Minibinder variants against a Micrococcales ArsR family transcriptional regulator

The starting design was a 66-residue minibinder, two helices joined by a loop, that lay along a largely helical face of an ArsR family transcriptional regulator from Micrococcales. All structures and binding effects here are computed predictions; none of the binders was made or tested.

Target sequence: MPATDELSRVFSALADPTRRDILTRLSHGPISVGELAAPYPISRPAVSQHLGVLESAGLVERTVDAQWRQCSIREEGLDDASAWIAERKAEWNERFDLLEERIREKRRQGATP

Starting binder: MSEHKRALWLAILGVPDAQDPVIEFGKRLGMPGSPDDFSAELKALRQPYDDAMAEFERAKRALEAS

The binder's Val22, Phe25, Leu29, Phe38, Leu42 and Tyr49 enclosed a hydrophobic stripe formed by target Trp92, Phe96, Leu99 and Ile103. Further along, binder Trp9 met target Phe11 and Leu14, and binder Phe56 met target Ser82 and Ile85. Each variant was made from the incumbent, the best design so far, and compared with it. Swaps always refer to binder residues.

1. Phenylalanine 25, on the first helix against target Leu99 and Ile103, went to leucine. Serine 34 to aspartate and aspartate 50 to glutamate changed residues without steady contacts. Predicted affinity was about the same, and the starting design stayed. The pose shifted and Leu25 kept only target Leu99, suggesting that the ring's reach to Ile103 was dispensable here.

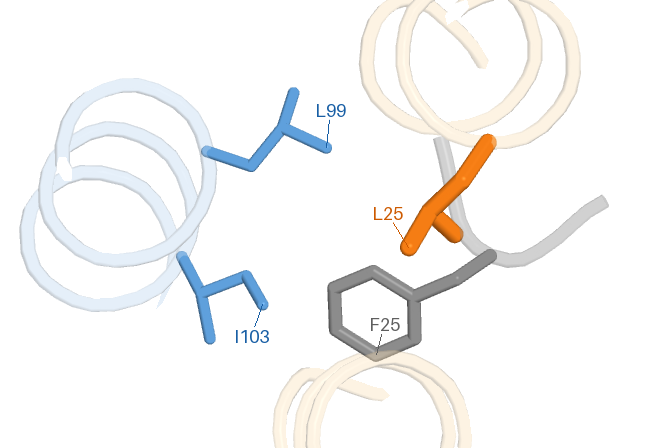
Phenylalanine 25 to leucine beside target Leu99 and Ile103, with the old side chain gray, the new one orange and target residues blue. Only one of the repeated predictions is pictured each time, with dashes for its possible hydrogen bonds; a bond that most other predictions lack is treated as absent in the text.

2. This variant combined leucine 10 to asparagine, at a first-helix site lacking steady contacts, with tyrosine 49 to tryptophan, on the second helix against target Trp92 and Phe96. The modelled interface improved greatly, making it the incumbent. Trp49 kept the same partners and Asn10 grazed target Thr24 and Ser27. The binder also repositioned, bringing its Met1 to target Ile73 and its Lys5 to target Glu75 and Leu78. That new seating may have mattered more than either side chain.

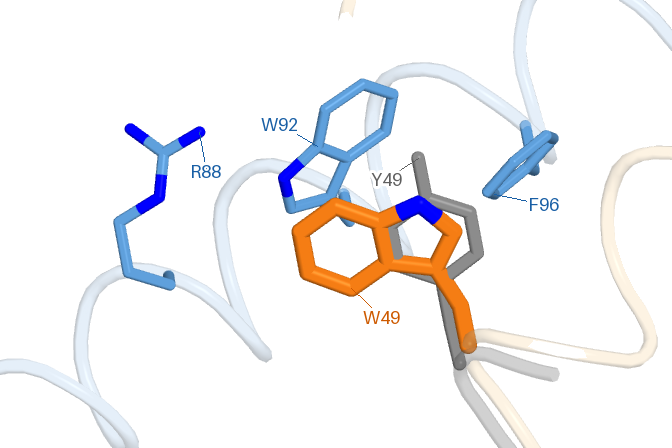
Tyrosine 49 to tryptophan near target Arg88, Trp92 and Phe96, with the old binder laid onto the new pose.

3. On the second helix, proline 35 to glycine altered a contact with target Arg107, and leucine 42 to phenylalanine enlarged a residue nestled among target Phe96, Leu99, Glu100 and Ile103. The result was a poorer predicted binder and was dropped. Gly35 lost its contact. Phe42 kept its partners, but binder Phe25 left target Leu99, so crowding may have contributed, as may glycine's flexibility.

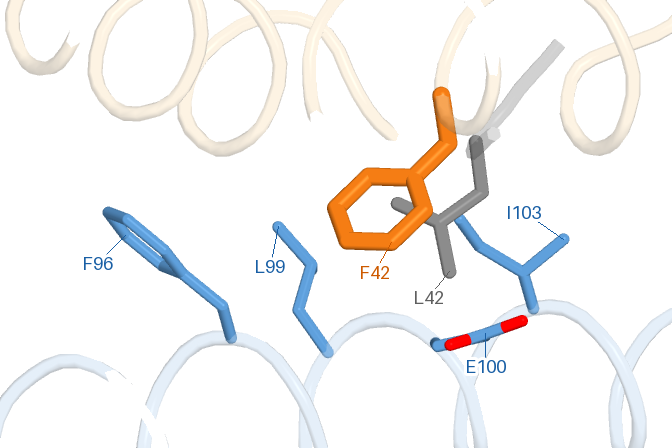
Leucine 42 to phenylalanine among target Phe96, Leu99, Glu100 and Ile103.

4. Valine 15 to leucine and glutamine 19 to arginine changed first-helix residues resting on target Ile85 and Trp92, respectively. Predicted affinity was lower, so the incumbent remained. Both contacts survived, but binder Asp17 lost its salt bridge to target Arg20. An added positive charge near target Arg88 and Arg95 may have been unfavorable.

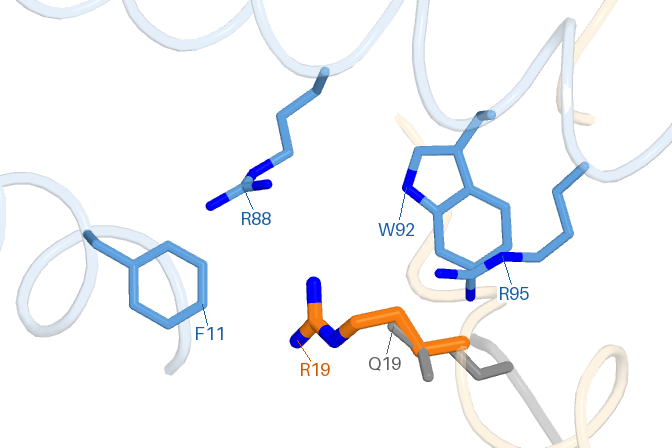
Glutamine 19 to arginine near target Phe11, Arg88, Trp92 and Arg95.

5. Valine 22, on the first helix against target Trp92, Arg95 and Phe96, became glutamine. Phenylalanine 38, on the second against target Ile103 and Lys106, became isoleucine. The modelled interface deteriorated sharply, and the variant was discarded. It could not be placed reliably on the target. Burying a polar amide among aromatic rings is a plausible cause, though the swaps were not separated.

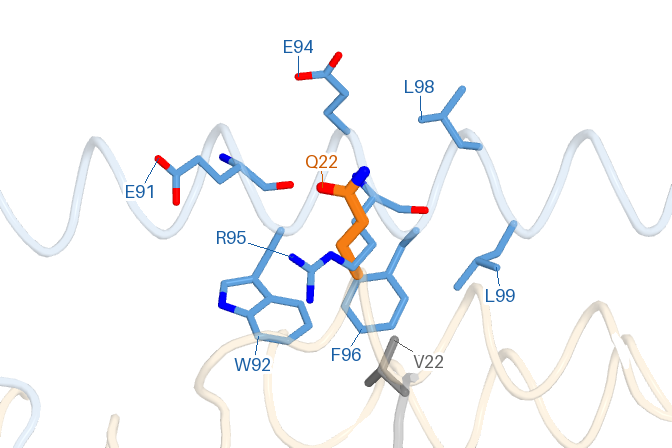
Valine 22 to glutamine near target Trp92, Arg95, Phe96 and Leu99, with the variant laid onto the earlier pose.

6. Proline 32 to isoleucine changed a loop residue that brushed target Lys106. With it came leucine 42 to methionine, on the target's hydrophobic stripe, and phenylalanine 56 to valine, over target Ser82 and Ile85. This was a much poorer predicted binder and was not kept. No dependable binding arrangement emerged; a looser loop and weaker packing along the second helix could both have contributed.

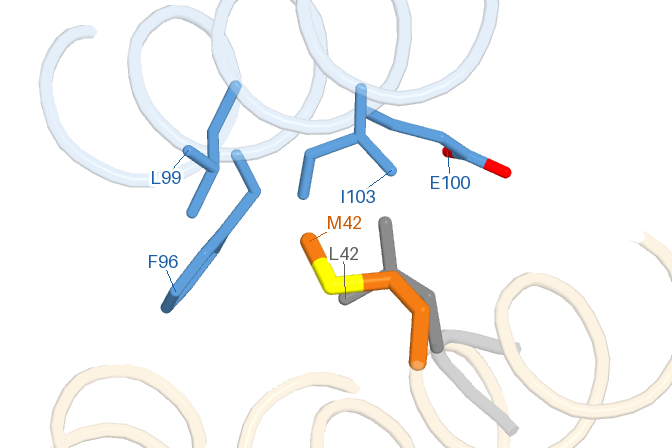
Leucine 42 to methionine beside target Phe96, Leu99, Glu100 and Ile103.

7. The swaps around the loop were leucine 29 to isoleucine, glycine 33 to asparagine and phenylalanine 38 to tyrosine. Leu29 had touched target Arg102 and Ile103, and all three had met target Lys106, Gly33 only lightly. Predicted affinity fell, and the incumbent stood. Ile29 lost target Arg102 but kept its backbone hydrogen bond to Lys106, while Asn33 and Tyr38 both left that lysine. The turn probably fitted the target helix less closely.

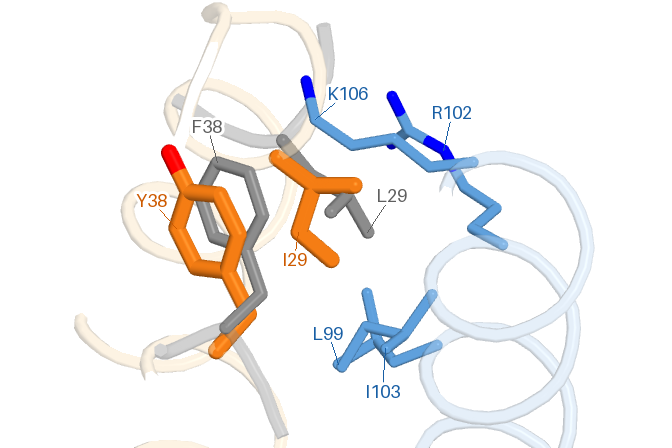
Leucine 29 to isoleucine and phenylalanine 38 to tyrosine beside target Leu99, Arg102, Ile103 and Lys106.

8. Phenylalanine 38 to aspartate and serine 39 to glutamate put acids where the binder had touched target Ile103 and Lys106 and skimmed Arg107. Arginine 46 to lysine changed a second-helix residue that lay on target Phe96, hydrogen-bonded to Asn93 and paired with Asp97 and Glu100. The modelled interface was about as good, so nothing was carried forward. Asp38 and Glu39 formed salt bridges with target Lys106 and Arg107, respectively, while Lys46 kept only Phe96. Gains and losses may have cancelled.

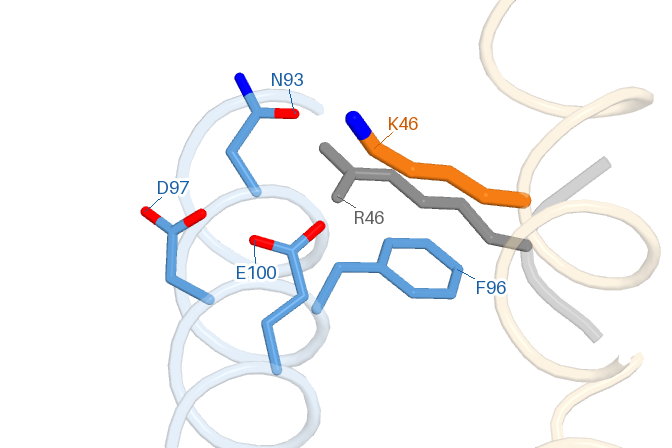
Arginine 46 to lysine near target Asn93, Phe96, Asp97 and Glu100.

9. Isoleucine 12, on the first helix against target Ala81, Trp84 and Ile85, went to histidine. Valine 22 to isoleucine and proline 35 to aspartate altered contacts with the target's Trp92 region and Arg107, respectively. Predicted affinity was far lower, and the incumbent stayed. The model found no trustworthy placement. A polar ring may have suited the hydrophobic site at position 12 poorly, but any of the swaps could be responsible.

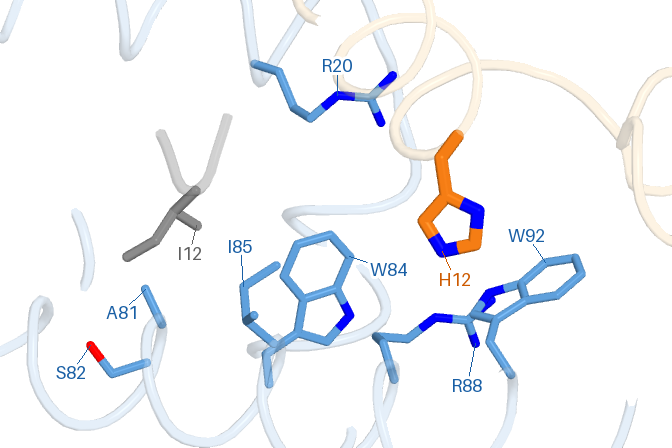
Isoleucine 12 to histidine near target Ala81, Trp84 and Ile85, with the variant laid onto the earlier pose.

10. Proline 16 to phenylalanine was the only swap, at a position within the first helix that had no steady target contact. It gave a better predicted binder, which became the incumbent. The ring reached target Phe11, Leu14 and Arg20, and binder Asp20 gained a salt bridge to that arginine. Phenylalanine probably filled a vacant hydrophobic patch, and removing proline may also have steadied the helix.

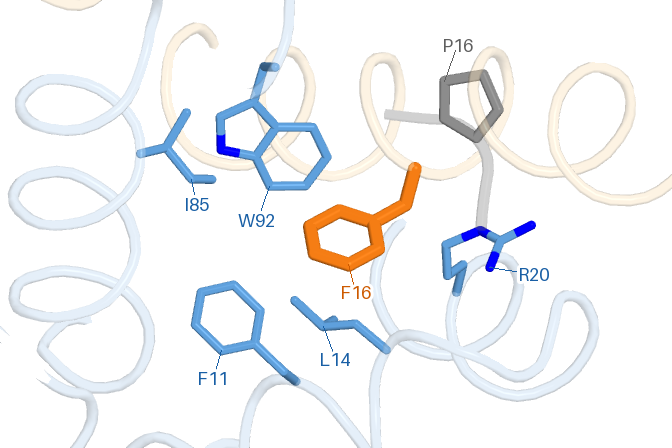
Proline 16 to phenylalanine near target Phe11, Leu14, Arg20 and Ile85, with the old binder laid onto the new pose.

11. Leucine 42 to valine shortened the side chain lying among target Phe96, Leu99, Glu100 and Ile103. The modelled interface deteriorated greatly, and leucine was retained. Val42 no longer reached target Phe96 or Glu100, and the binder's backbone hydrogen bonds to target Arg102 and Lys106 disappeared. Leucine's length and shape appeared to seat this whole end of the binder.

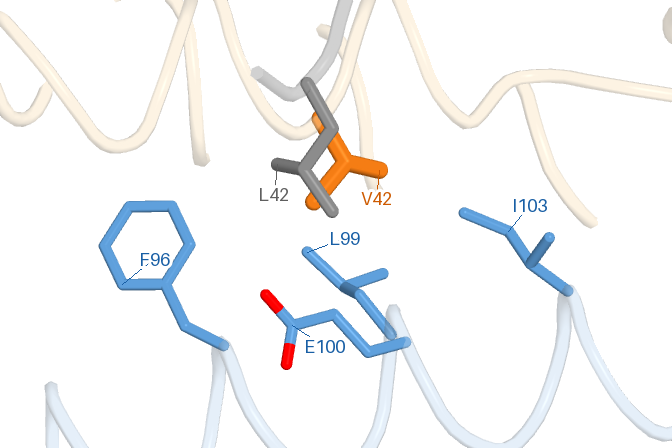
Leucine 42 to valine among target Phe96, Leu99, Glu100 and Ile103.

12. Tryptophan 49 to tyrosine restored the original residue against target Trp92 and Phe96. Predicted affinity was higher, and this variant took over as incumbent. Tyr49 held the same partners, while binder Leu8, Trp9 and Ile23 gained contacts with target Leu78, Ala81 and Trp92, respectively. The smaller ring may have let the first helix settle closer, at least with Phe16 present.

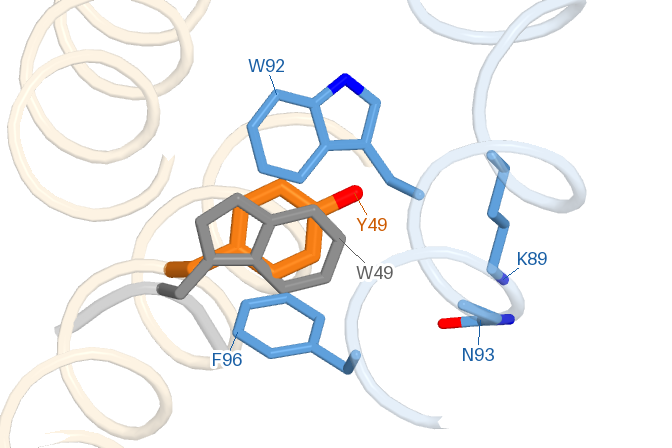
Tryptophan 49 to tyrosine near target Lys89, Trp92, Asn93 and Phe96.

13. Aspartate 20 to valine and arginine 46 to alanine replaced the salt-bridge partners of target Arg20 and Glu100, respectively, and leucine 42 to methionine again altered the hydrophobic core of the interface. The variant was a far poorer predicted binder and was set aside. Both bridges vanished, Val20 touched target Ala15 instead, and Met42 lost target Glu100. Lost charge pairing and a changed fit at position 42 probably added up.

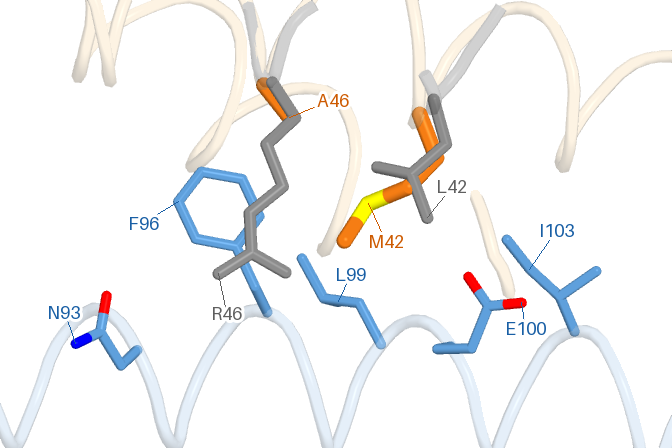
Leucine 42 to methionine and arginine 46 to alanine near target Asn93, Phe96, Leu99, Glu100 and Ile103.

14. Glutamate 24 to alanine trimmed a first-helix residue with no lasting target contact. Predicted affinity was essentially unchanged, and the incumbent remained. Ala24 made no contact either, consistent with a position outside the interface.

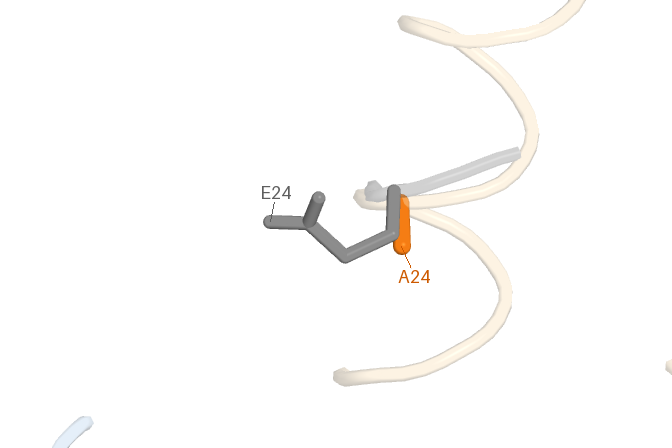
Glutamate 24 to alanine, with no target residue close enough to be drawn.

15. Asparagine 10 to leucine reversed an earlier swap at a site grazing target Thr24 and Ser27. Glutamate 24 to alanine and proline 48 to alanine changed helical residues that lacked contacts. The modelled interface improved, and all three swaps entered the incumbent. Leu10 rested on target Thr24, and binder Lys5 moved its salt bridge from target Glu75 to Asp79. Since Ala24 alone had been neutral, better packing at position 10 or a more regular second helix seemed likelier causes.

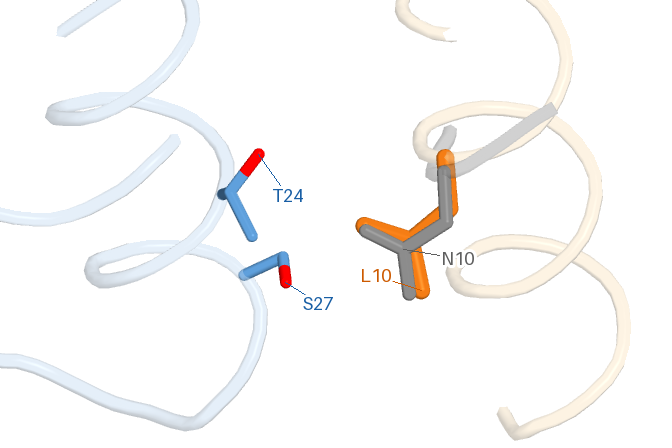
Asparagine 10 to leucine beside target Thr24 and Ser27.

16. Isoleucine 23, on the first helix against target Trp92, became valine. Arginine 46, lying on target Phe96 and paired with Asp97 and Glu100, became glutamine. This was a comparable predicted binder and did not displace the incumbent. Val23 only brushed target Trp92 and Arg95, and Gln46 kept just Phe96. As in variant 8, the arginine's salt bridges appeared dispensable.

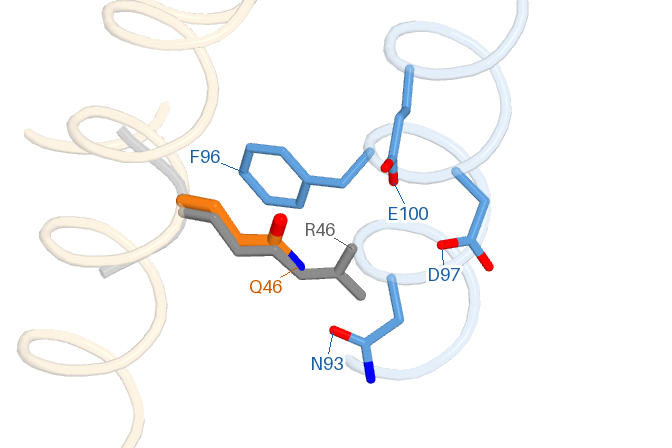
Arginine 46 to glutamine near target Asn93, Phe96, Asp97 and Glu100.

17. Lysine 5 to isoleucine changed the first-helix partner of target Glu75 and Asp79. Leucine 29 to phenylalanine enlarged a residue touching target Arg102, Ile103 and Lys106, and arginine 46 to tryptophan replaced the partner of target Phe96, Asp97 and Glu100. Predicted affinity dropped, so the incumbent was kept. The pose shifted, Phe29 lost all steady contact, and Ile5 and Trp46 retained only nonpolar contacts. The added bulk may have displaced the binder.

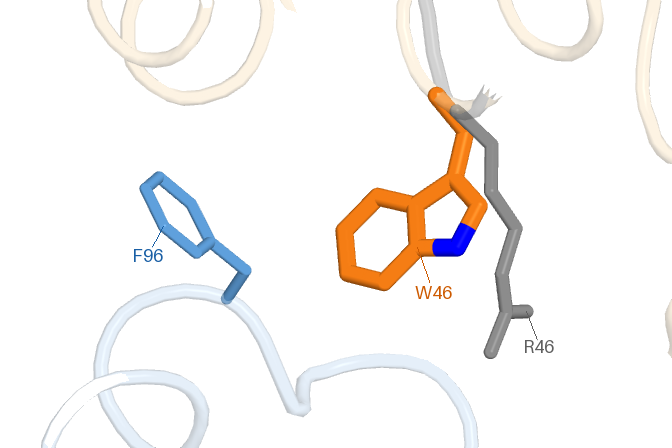
Arginine 46 to tryptophan beside target Phe96, with the old binder laid onto the new pose.

18. Arginine 6 to lysine changed a first-helix residue that lay against target Ser27 and hydrogen-bonded to its backbone. The modelled interface neither improved nor deteriorated appreciably, and arginine stayed. Lys6 still touched target Ser27 but bonded to His28, apparently an even exchange.

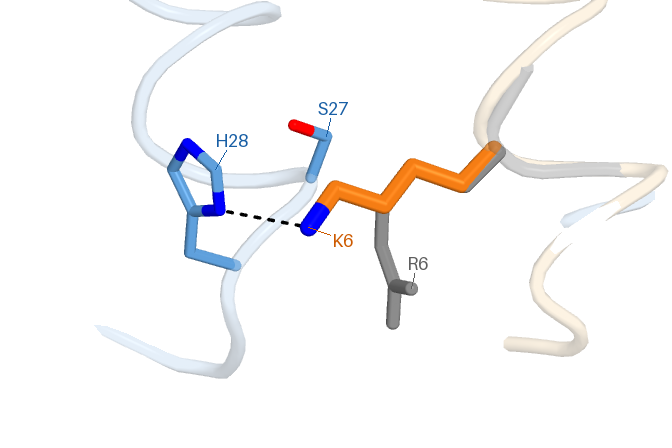
Arginine 6 to lysine beside target Ser27 and His28.

The best design overall was variant 15, a far better predicted binder than the start, with a confidently modelled interface. It differed from the start only by Phe16, Ala24 and Ala48.

Final binder: MSEHKRALWLAILGVFDAQDPVIAFGKRLGMPGSPDDFSAELKALRQAYDDAMAEFERAKRALEAS

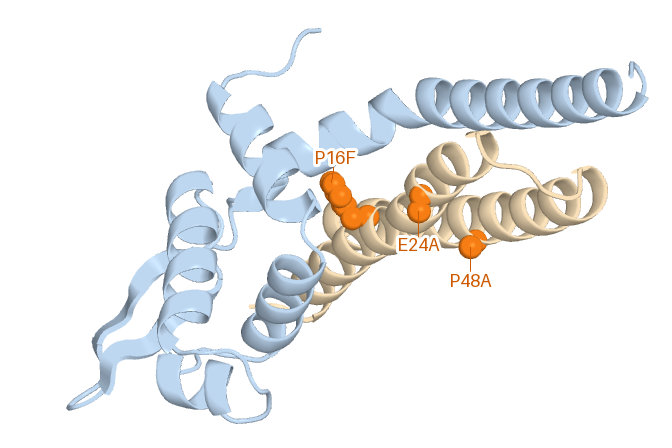
The final complex, with the target pale blue, the binder pale orange and side chains that differ from the start as orange spheres.

The predictions favored close hydrophobic packing along target Trp92, Phe96, Leu99 and Ile103, with leucine at binder position 42 and, in the later comparison, tyrosine over tryptophan at 49. They also favored phenylalanine at 16, reaching target Phe11 and Leu14. Binder Trp9, Ile12, Val22, Leu29 and Phe56 supplied further nonpolar contacts, while Asp17, Asp20 and Asp36 complemented target Arg20 and Arg107. Binder positions 6 and 24 tolerated the swaps tried, and 46 did not need its charge. The clearest things to avoid were valine at 42 and proline at 16. Polar residues at 12 or 22 and changes to Leu29 also looked unfavorable, although these were only tried alongside other swaps.